The target is a putative transcription factor interactor and regulator of the LisH family, from Medicago truncatula.

Target sequence: MANNNSKEHVIFSVLQYLDDAGLKETVHTIERESGLYFDKEYFEDMILKGMWDEAEKYLSGFTKVEDNSHSTKIFFELRKQKYLEALVSNDRAKASNILMTDLIIFRSKSEALFKDLTHLLTIDNIRDHSLLSTYQDANSGRKNVMDEIKKVIKKNPKLDGKLNFPAIESQRLRRLLSERFHTYFLNLS

Starting antibody Fv, numbered sequentially along each chain: VH: EVQLQQSGAELVKPGASVKLSCKASGYTFTFDYIHWVKQRPGRGLEWIGRINSEGINIKYNLKFKSKATLTVDKPSSTAYMQLSSLTSEDSAVYYCARVKYDSFNPIQYWGQGTTLTVSS VL: QAVVTQESALTTSPGETVTLTCRSSTGAIKGNHLLNWVQEKPRHLFTGLIGGVDDRFPGVPARFSGSLIGNKAALTITGAQTEDEAIYFCALLYGDEWVFGGGTKLTVL

Modelled complex:
């Protein structure tokens, strides 16, 4: 039992057990580190709550920004919304830092886009800009980001095939351990 | 449905100017780019330039920098290209095409083209 | 200035597989390049087919696919149909300027 399928089935059984035990942070950490299961609902919940750094860290367990156009789109949407929320809150220092550390990687993809993003820093009332003319609040922007990301998750070759938790029996880990104990006990006698 | 409706054919004399239009519909005309392309028989396609929906982020192909002027009227969702000092070399079909701001997938939607004939 | 090179013409038959290529004068085309495959049908009907190397636009038939072959980008039509008779352009982004190839006239006999 030393193949990848056996190891993966054990990890899924551990994830099932820990989730049933309510150890949510540990479940999501193992998801990120193993890269076997992308919990789309968890990811979307982080987006809706504005947990941009946490969402990006989780995503980084499965793909990098340069892997394909769909991954590029997801990272861009997260970083753009983080930037826009800093601008709307009038935190220009934070916005400038996000632009120059997180968004600058997209300049090589489109200088026109990067120029538009940079221009937002120079506008006195950012609600006068067409990007933000329909902006109502952070929740509306976050829902829009979630909707855009949903369009590309299933198309992403780094995420496709990792969106479904395999069908495994309830309490499988506990049953397998009990069977091993039983076998071990019979062999001692 | 996304549509780019271009103005009708133009017949003009050398030395004149003409203003071609491209009206966007079927989507919100925000954070988009309108690109303009020239097609002459046997010459293929030449990229003229692009303008964003705000009308402020403009880039021209150097070849066309003194020939074309790109503008946008946001209320009507209409992009314009003015061609000046017309010569017979400007006789062509001109297209507008849409590139989404938040997409790295480039030109999907094209206008139907406007035929410009410069004749003495 | 960068030059984008395509076959001038290709002929195929209904049901056959045909591959069109696109070459950059500046070097190999890579998986993260911004490029576009565009179809021109009669009466100046332009439609985008592929964004980037292989990302088929919504509504484009599955018989169209993009790939890299050696140093070139490729557009493959698997099971060509008579309505695929058209001119196919490749466009590459150099800096923030698009450069089009000369176009490949595909005839389906």
């Amino acid at each position: 039992m030393a193949n990848n399928n056996s190891k993966e089935h054990v990890i899924f059984s551990v994830l099932q057990y820990l989730d049933d035990a309510g150890l949510k942070e540990t479940v999501h950490t193992i998801e990120r580190e193993s890269g076997l299961y992308f919990d789309k609902e968890y990811f979307e919940d982080m987006i809706l709550k504005g947990m941009w750094d946490e969402a990006e860290k989780y995503l980084s367990g499965f793909t990098k920004v340069e892997d394909n156009s769909h991954s590029t789109k997801i990272f861009f949407e997260l970083r753009k919304q983080k930037y826009l929320e800093a601008l709307v809150s009038n935190d220009r220092a934070k916005a400038s830092n996000i632009l120059m550390t997180d968004l600058i990687i997209f300049r090589s993809k489109s200088e026109a886009l990067f120029k538009d993003l940079t221009h937002l820093l120079t506008i006195d009332n950012i609600r006068d800009h067409s990007l933000l003319s329909t902006y109502q609040d952070a929740n509306s922007g976050r829902k829009n980001v979630m909707d855009e990301i949903k369009k590309v998750i299933k198309k992403n070759p780094k995420l496709d095939g990792k969106l479904n938790f395999p069908a495994i029996e309830s309490q499988r880990l506990r049953r397998l351990l009990s069977e091993r104990f039983h076998t071990y006990f019979l062999n001692l006698s | 449905e996304v549509q780019l409706q271009q103005s009708g054919a133009e017949l003009v004399k050398p030395g004149a100017s003409v203003k071609l239009s491209c009206k966007a519909s079927g989507y919100t005309f925000t954070f988009d780019y309108i690109h303009w392309v020239k097609q002459r028989p046997g010459r293929g396609l030449e990229w003229i330039g692009r303008i964003n929906s705000e009308g402020i982020n403009i880039k021209y192909n150097l070849k066309f920098k003194s020939k074309a002027t790109l503008t946008v009227d946001k209320p009507s969702s209409t992009a314009y290209m003015q061609l000046s000092s017309l010569t017979s070399e400007d006789s062509a079909v001109y297209y507008c095409a849409r590139v989404k701001y938040d997409s790295f997938n480039p030109i999907q939607y094209w206008g139907q083209g406007t035929t410009l004939t410069v004749s003495s | 200035q960068a030059v984008v090179t395509q076959e001038s013409a290709l002929t195929t038959s209904p049901g056959e597989t045909v591959t069109l290529t696109c070459r950059s004068s500046t070097g190999a085309i890579k998986g993260n390049h911004l490029l576009n495959w565009v179809q021109e049908k009669p009466r100046h009907l332009f439609t985008g087919l592929i964004g980037g190397v292989d990302d088929r636009f919504p509504g484009v038939p599955a018989r169209f696919s993009g790939s890299l072959i050696g140093n070139k980008a490729a557009l493959t039509i698997t099971g060509a149909q008579t309505e695929d008779e058209a001119i196919y352009f490749c466009a590459l982004l150099y800096g923030d300027e698009w450069v089009f190839g000369g176009g490949t006239k595909l005839t389906v006999l």

All structures and binding outcomes here are predicted, not measured.

## Heavy-chain 102

Problem: What does heavy-chain D to Y at position 102 do?

Solution: The modelled interaction gets much weaker, so the start remains the running best. D102 forms a salt bridge with target K73, which neutral tyrosine cannot replace. That may contribute, but the mutant has no reliable pose to inspect.

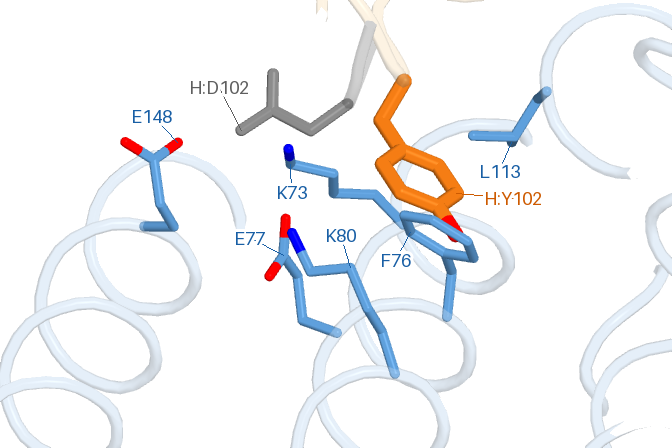
Heavy-chain D to Y at position 102 on the earlier pose, with the old side chain gray, the new orange, and target residues including K73 and K80 blue. Only one of the repeated predictions is pictured each time, with dashes for its possible hydrogen bonds; some don't hold up in repeat predictions, and the text doesn't count them.

## Two histidines

Problem: What about heavy-chain F to L at position 31 and N to H at positions 52 and 105, with light-chain N to S at position 32?

Solution: A much weaker binder is expected, and it is dropped. Heavy-chain N52 hydrogen-bonds to target D116, and bulkier histidine may not fit, though the model cannot place this mutant confidently.

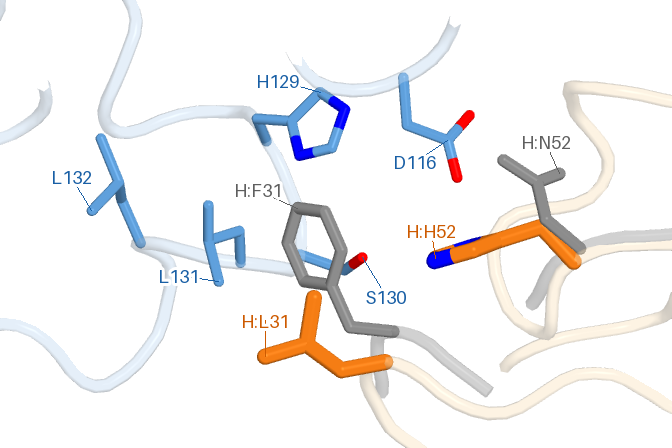
The heavy-chain 31 and 52 edits on the earlier pose, near target D116 and H129.

## Across the heavy-chain loops

Problem: Suppose the heavy chain takes Y to K at position 33, N to L at 57, I to V at 58 and Y to F at 101?

Solution: The modelled interaction gets far weaker, with no dependable pose, and the start stays. Heavy-chain Y33 and N57 both hydrogen-bond to target D116 and the A112 backbone, so disrupting that network is a plausible cause.

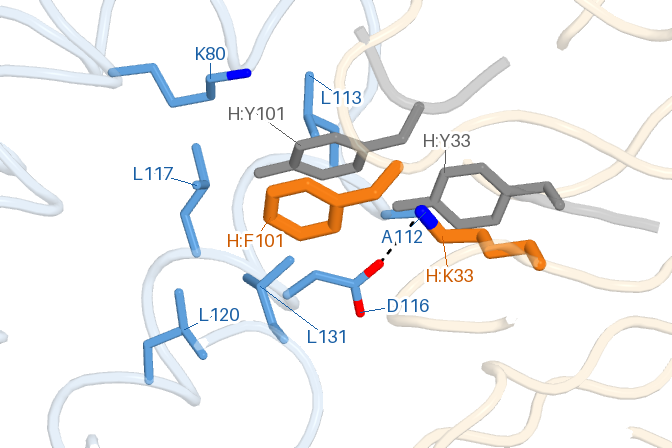
The heavy-chain 33 and 101 edits near target A112, L113 and D116.

## Heavy-chain 101

Problem: How does heavy-chain Y to F at position 101 fare alone?

Solution: It is expected to be a stronger binder and becomes the running best. Tyrosine rests against target L113, while phenylalanine also reaches D116 and L117. Shedding the hydroxyl probably suits this leucine-rich patch.

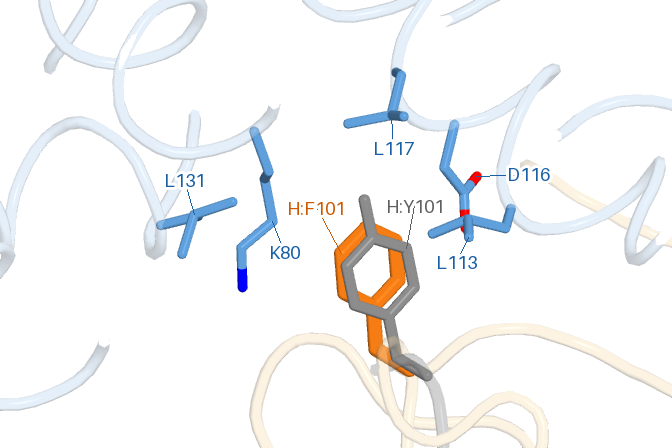
Heavy-chain Y to F at position 101 beside target L113, D116 and L117.

## Both first loops

Problem: What follows from heavy-chain F to L at position 31 with light-chain H to D at position 33?

Solution: The modelled interaction gets stronger, and both edits carry forward. Leucine keeps the contacts with target H129 and L131 but leaves D116. The aspartate grazes target K109, which gains a hydrogen bond from light-chain N32. Charge attraction may help, though neither edit is isolated.

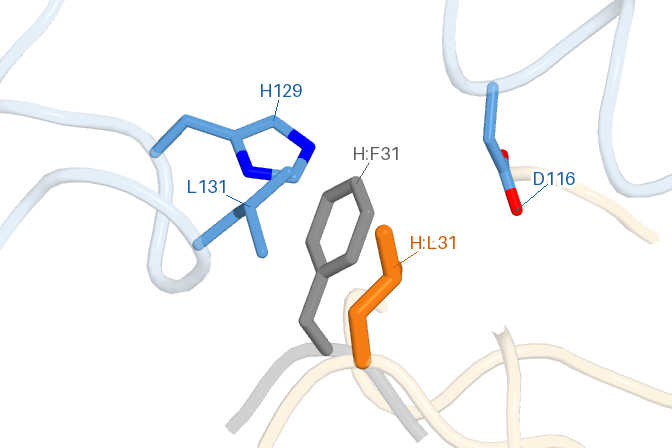
Heavy-chain F to L at position 31 with target D116, H129 and L131.

## Shuffling charges

Problem: What if heavy-chain L to F at position 31 and K to D at 100 join light-chain D to N at position 33 and G to K at 95?

Solution: This mutant is expected to be a weaker binder and is discarded. Target K109 loses its nearby aspartate and its hydrogen bond to light-chain N32, which may explain the decline. Heavy-chain 100 and light-chain 95 make no lasting contact.

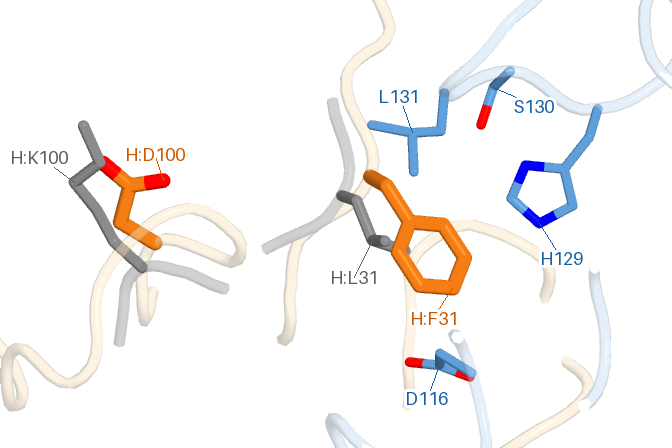
The heavy-chain 31 and 100 edits with target D116, H129 and L131.

## A ring and an acid

Problem: How about heavy-chain F to I at position 104 with light-chain D to E at position 55?

Solution: The modelled interaction gets weaker, so neither is kept. The ring nestles among target F76, F106, K109 and L113, whereas isoleucine only brushes T72. Glutamate loses aspartate's salt bridge to target K155, suggesting that length matters alongside charge.

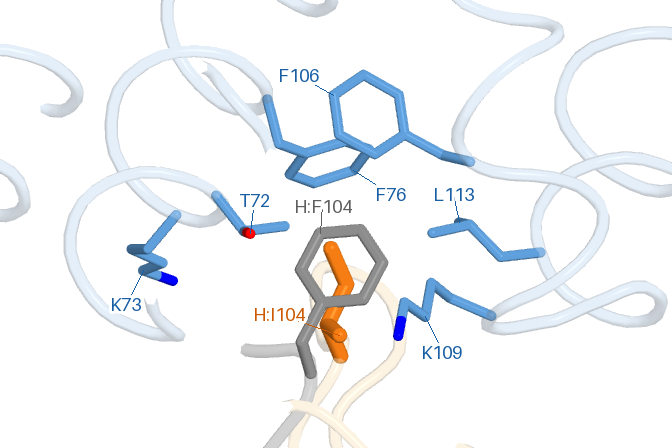
Heavy-chain F to I at position 104 among target T72, F76, F106 and L113.

## Two aromatics

Problem: What comes of heavy-chain N to W at position 57 and D to Y at 102?

Solution: The mutant is expected to be a far weaker binder and is set aside. The original residues hydrogen-bond to target D116 and pair with K80, respectively. Large rings may disrupt both, but no trustworthy pose emerges.

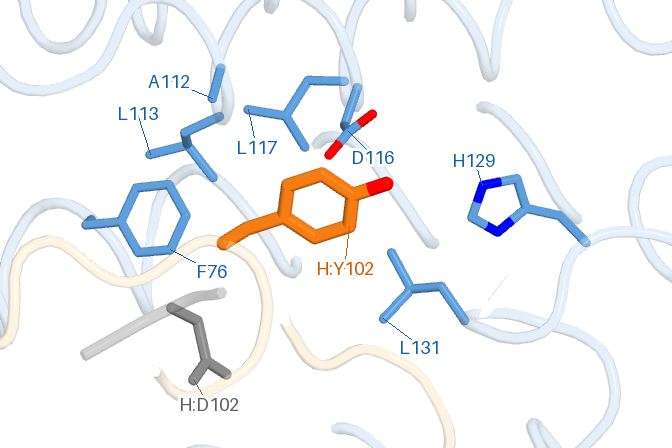
Heavy-chain D to Y at position 102 on the earlier pose, with target F76 and L113.

## Neighbouring tyrosines

Problem: What happens with heavy-chain L to F at position 31, F to Y at 101 and D to Y at 102, plus light-chain G to N at position 95?

Solution: The modelled interaction gets weaker, and the running best stands. Here heavy-chain Y102 does settle against target F76 and L113, but the K80 salt bridge is gone. Packing may not repay that loss, though the other edits blur the comparison.

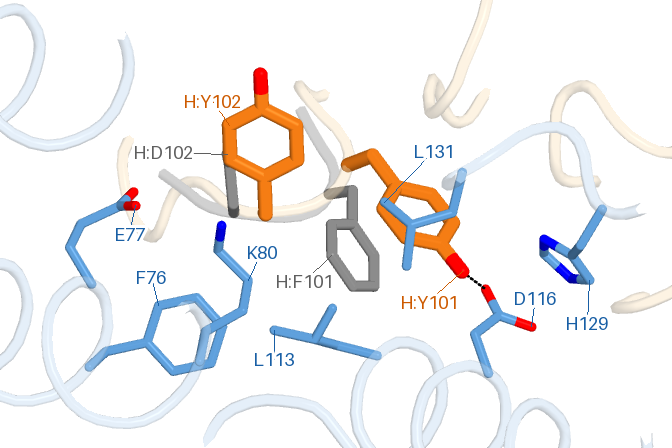
The heavy-chain 101 and 102 edits near target F76, K80 and L113.

## Three loops together

Problem: What about heavy-chain F to I at position 101, with light-chain G to H at position 31, D to Y at 33 and D to K at 96?

Solution: A much weaker binder is predicted, and nothing is kept. The edits remove a ring touching target L113, L117 and L131, and an acid near K109. Without a credible pose, the cause stays open.

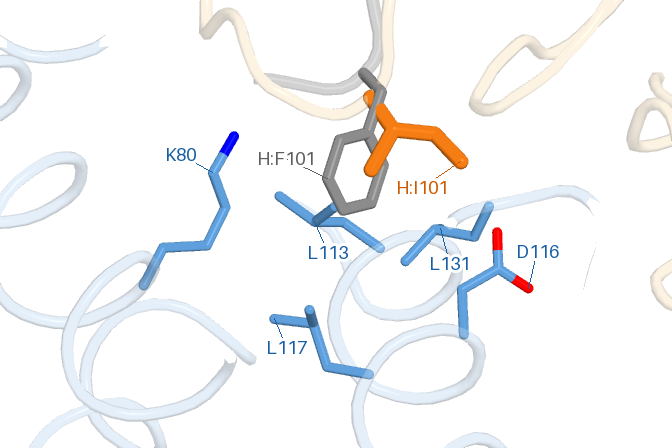
Heavy-chain F to I at position 101 with target L113, L117 and L131.

## Heavy-chain 30

Problem: What does heavy-chain T to P at position 30 do?

Solution: The modelled interaction is essentially unchanged, so threonine stays. It only skims target S130, while proline sits against it and adds a backbone hydrogen bond. Extra contacts need not bring a predicted gain.

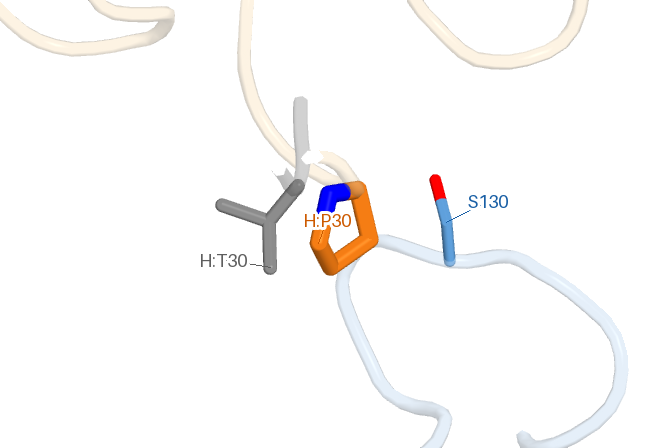
Heavy-chain T to P at position 30 beside target S130.

## An aspartate and a proline

Problem: How do heavy-chain E to D at position 54 and light-chain G to P at position 31 fare?

Solution: The modelled interaction gets stronger, giving a new running best. The shorter acid still hydrogen-bonds to target S130 but leaves H129. Proline trades a backbone hydrogen bond with target S69 for contact with N68. These contacts do not explain the gain, though proline may stiffen its loop.

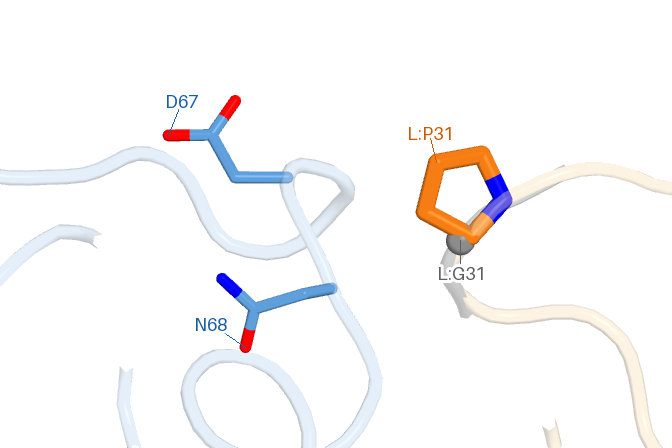
Light-chain G to P at position 31 beside target D67 and N68.

## Longer side chains

Problem: What results from heavy-chain N to Y at position 57 and D to E at 102?

Solution: This is expected to be a much weaker binder and is dropped. Tyrosine still bonds to target D116, but not the A112 backbone, and heavy-chain N52 loses its D116 bond. Glutamate pairs with target K80 instead of K73. One or both sites seem sensitive to size.

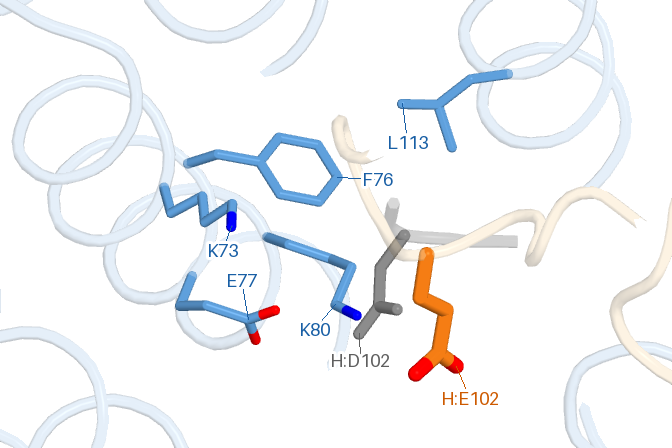
Heavy-chain D to E at position 102 near target K73 and K80.

## Two edits per chain

Problem: What if heavy-chain D to Y at position 32 and P to G at 106 accompany light-chain L to Y at position 34 and G to K at 95?

Solution: A stronger binder is expected, and all four edits carry forward. Only light-chain 34 touches the target, at K109 both before and after. Heavy-chain T30 gains a hydrogen bond to the target S130 backbone, hinting at an indirect effect through loop shape.

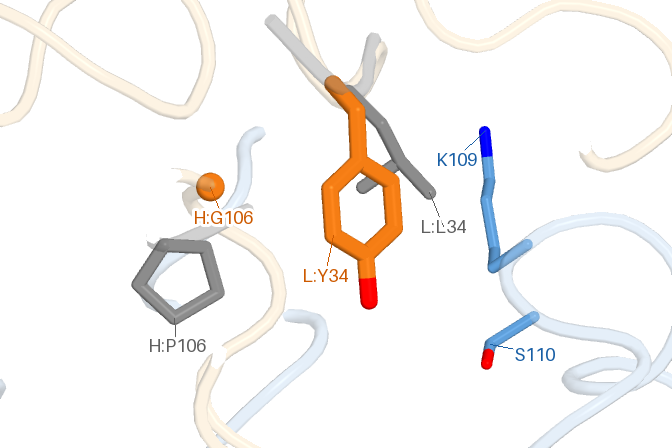
The light-chain 34 and heavy-chain 106 edits with target K109 and S110.

## Moving an arginine

Problem: What about heavy-chain T to R at position 30, R to D at 50, F to T at 101 and S to H at 103?

Solution: The modelled interaction gets far weaker, and the running best holds. Heavy-chain R30 adds hydrogen bonds to target L131, S133 and T134. However, position 50 leaves target A112, and 101 hardly reaches L113 and L131. Lost packing probably outweighs the new bonds.

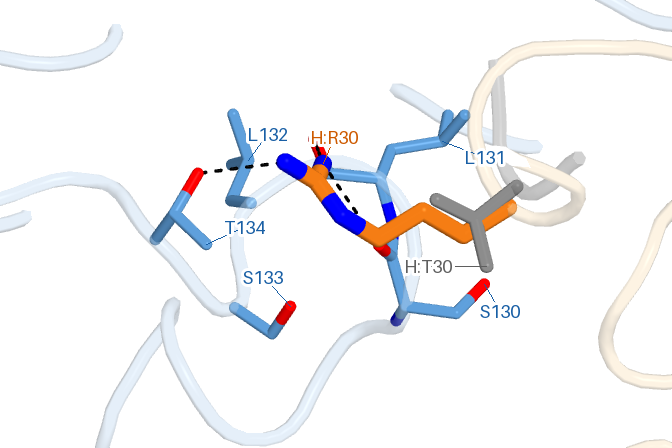
Heavy-chain T to R at position 30 along target S130 to T134.

## Light-chain 55

Problem: How does light-chain D to Y at position 55 fare?

Solution: It is expected to be a weaker binder, so aspartate remains. Both residues contact target H70 and K155, but only aspartate forms a salt bridge with the lysine. Glutamate also lost that bridge, so a short acid seems preferred.

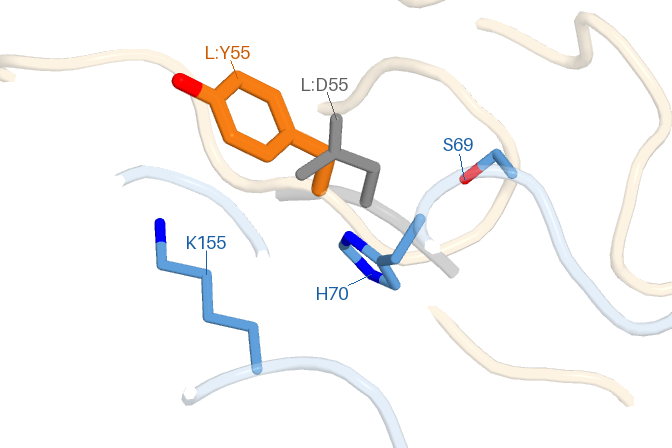
Light-chain D to Y at position 55 beside target H70 and K155.

## Two asparagines

Problem: What follows from heavy-chain K to N at position 100 with light-chain D to N at position 96?

Solution: The modelled interaction gets weaker, and both edits are discarded. Light-chain N96 keeps the hydrogen bond to the target E111 backbone while removing a like-charge pairing, and heavy-chain 100 loses only a faint contact with target E148. The contacts offer no clear explanation.

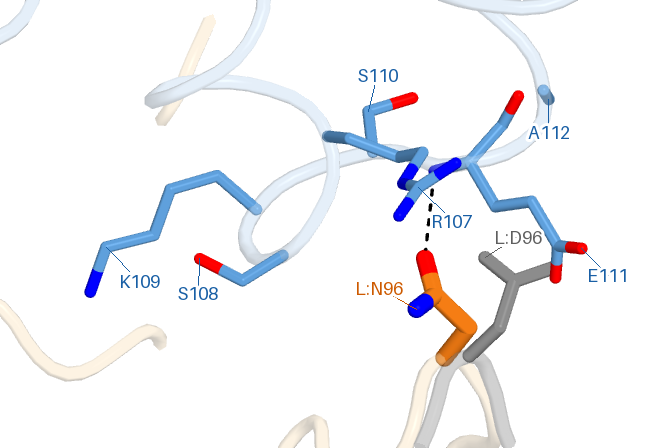
Light-chain D to N at position 96 near target K109 and E111.

## What this target wants

The overall best is the mutant that added heavy-chain Y32 and G106 and light-chain Y34 and K95. It inherits heavy-chain L31, D54 and F101 and light-chain P31 and D33, and is expected to be a much stronger binder than the start.

Final sequence: VH: EVQLQQSGAELVKPGASVKLSCKASGYTFTLYYIHWVKQRPGRGLEWIGRINSDGINIKYNLKFKSKATLTVDKPSSTAYMQLSSLTSEDSAVYYCARVKFDSFNGIQYWGQGTTLTVSS VL: QAVVTQESALTTSPGETVTLTCRSSTGAIKPNDYLNWVQEKPRHLFTGLIGGVDDRFPGVPARFSGSLIGNKAALTITGAQTEDEAIYFCALLYKDEWVFGGGTKLTVL

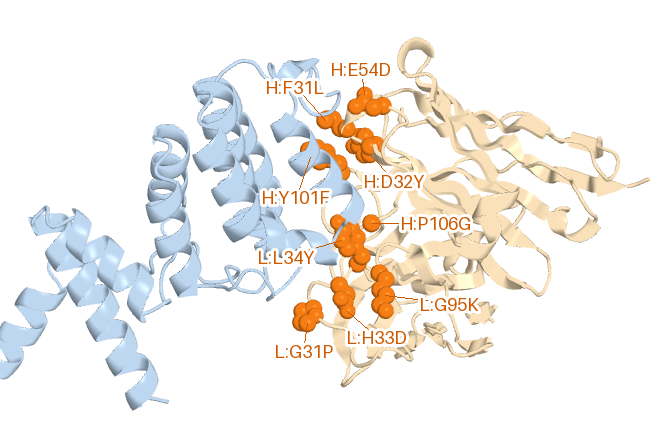
The final complex, target pale blue and binder pale orange, with side chains changed from the start as orange spheres.

The predictions favor phenylalanines at heavy-chain 101 and 104, covering the target's hydrophobic F76, F106, L113 and L131. Beside them, heavy-chain Y33, N52 and N57 supply hydrogen bonds around target D116 and A112. They also favor short acids facing target lysines: heavy-chain D102 at K73 and K80, light-chain D33 at K109, and light-chain D55 at K155.

Avoid tyrosine at heavy-chain 102 or light-chain 55, each of which weakens predicted binding alone. Combined edits argue, less directly, against lengthening those acids, enlarging heavy-chain N52 or N57, or replacing either phenylalanine with a smaller side chain.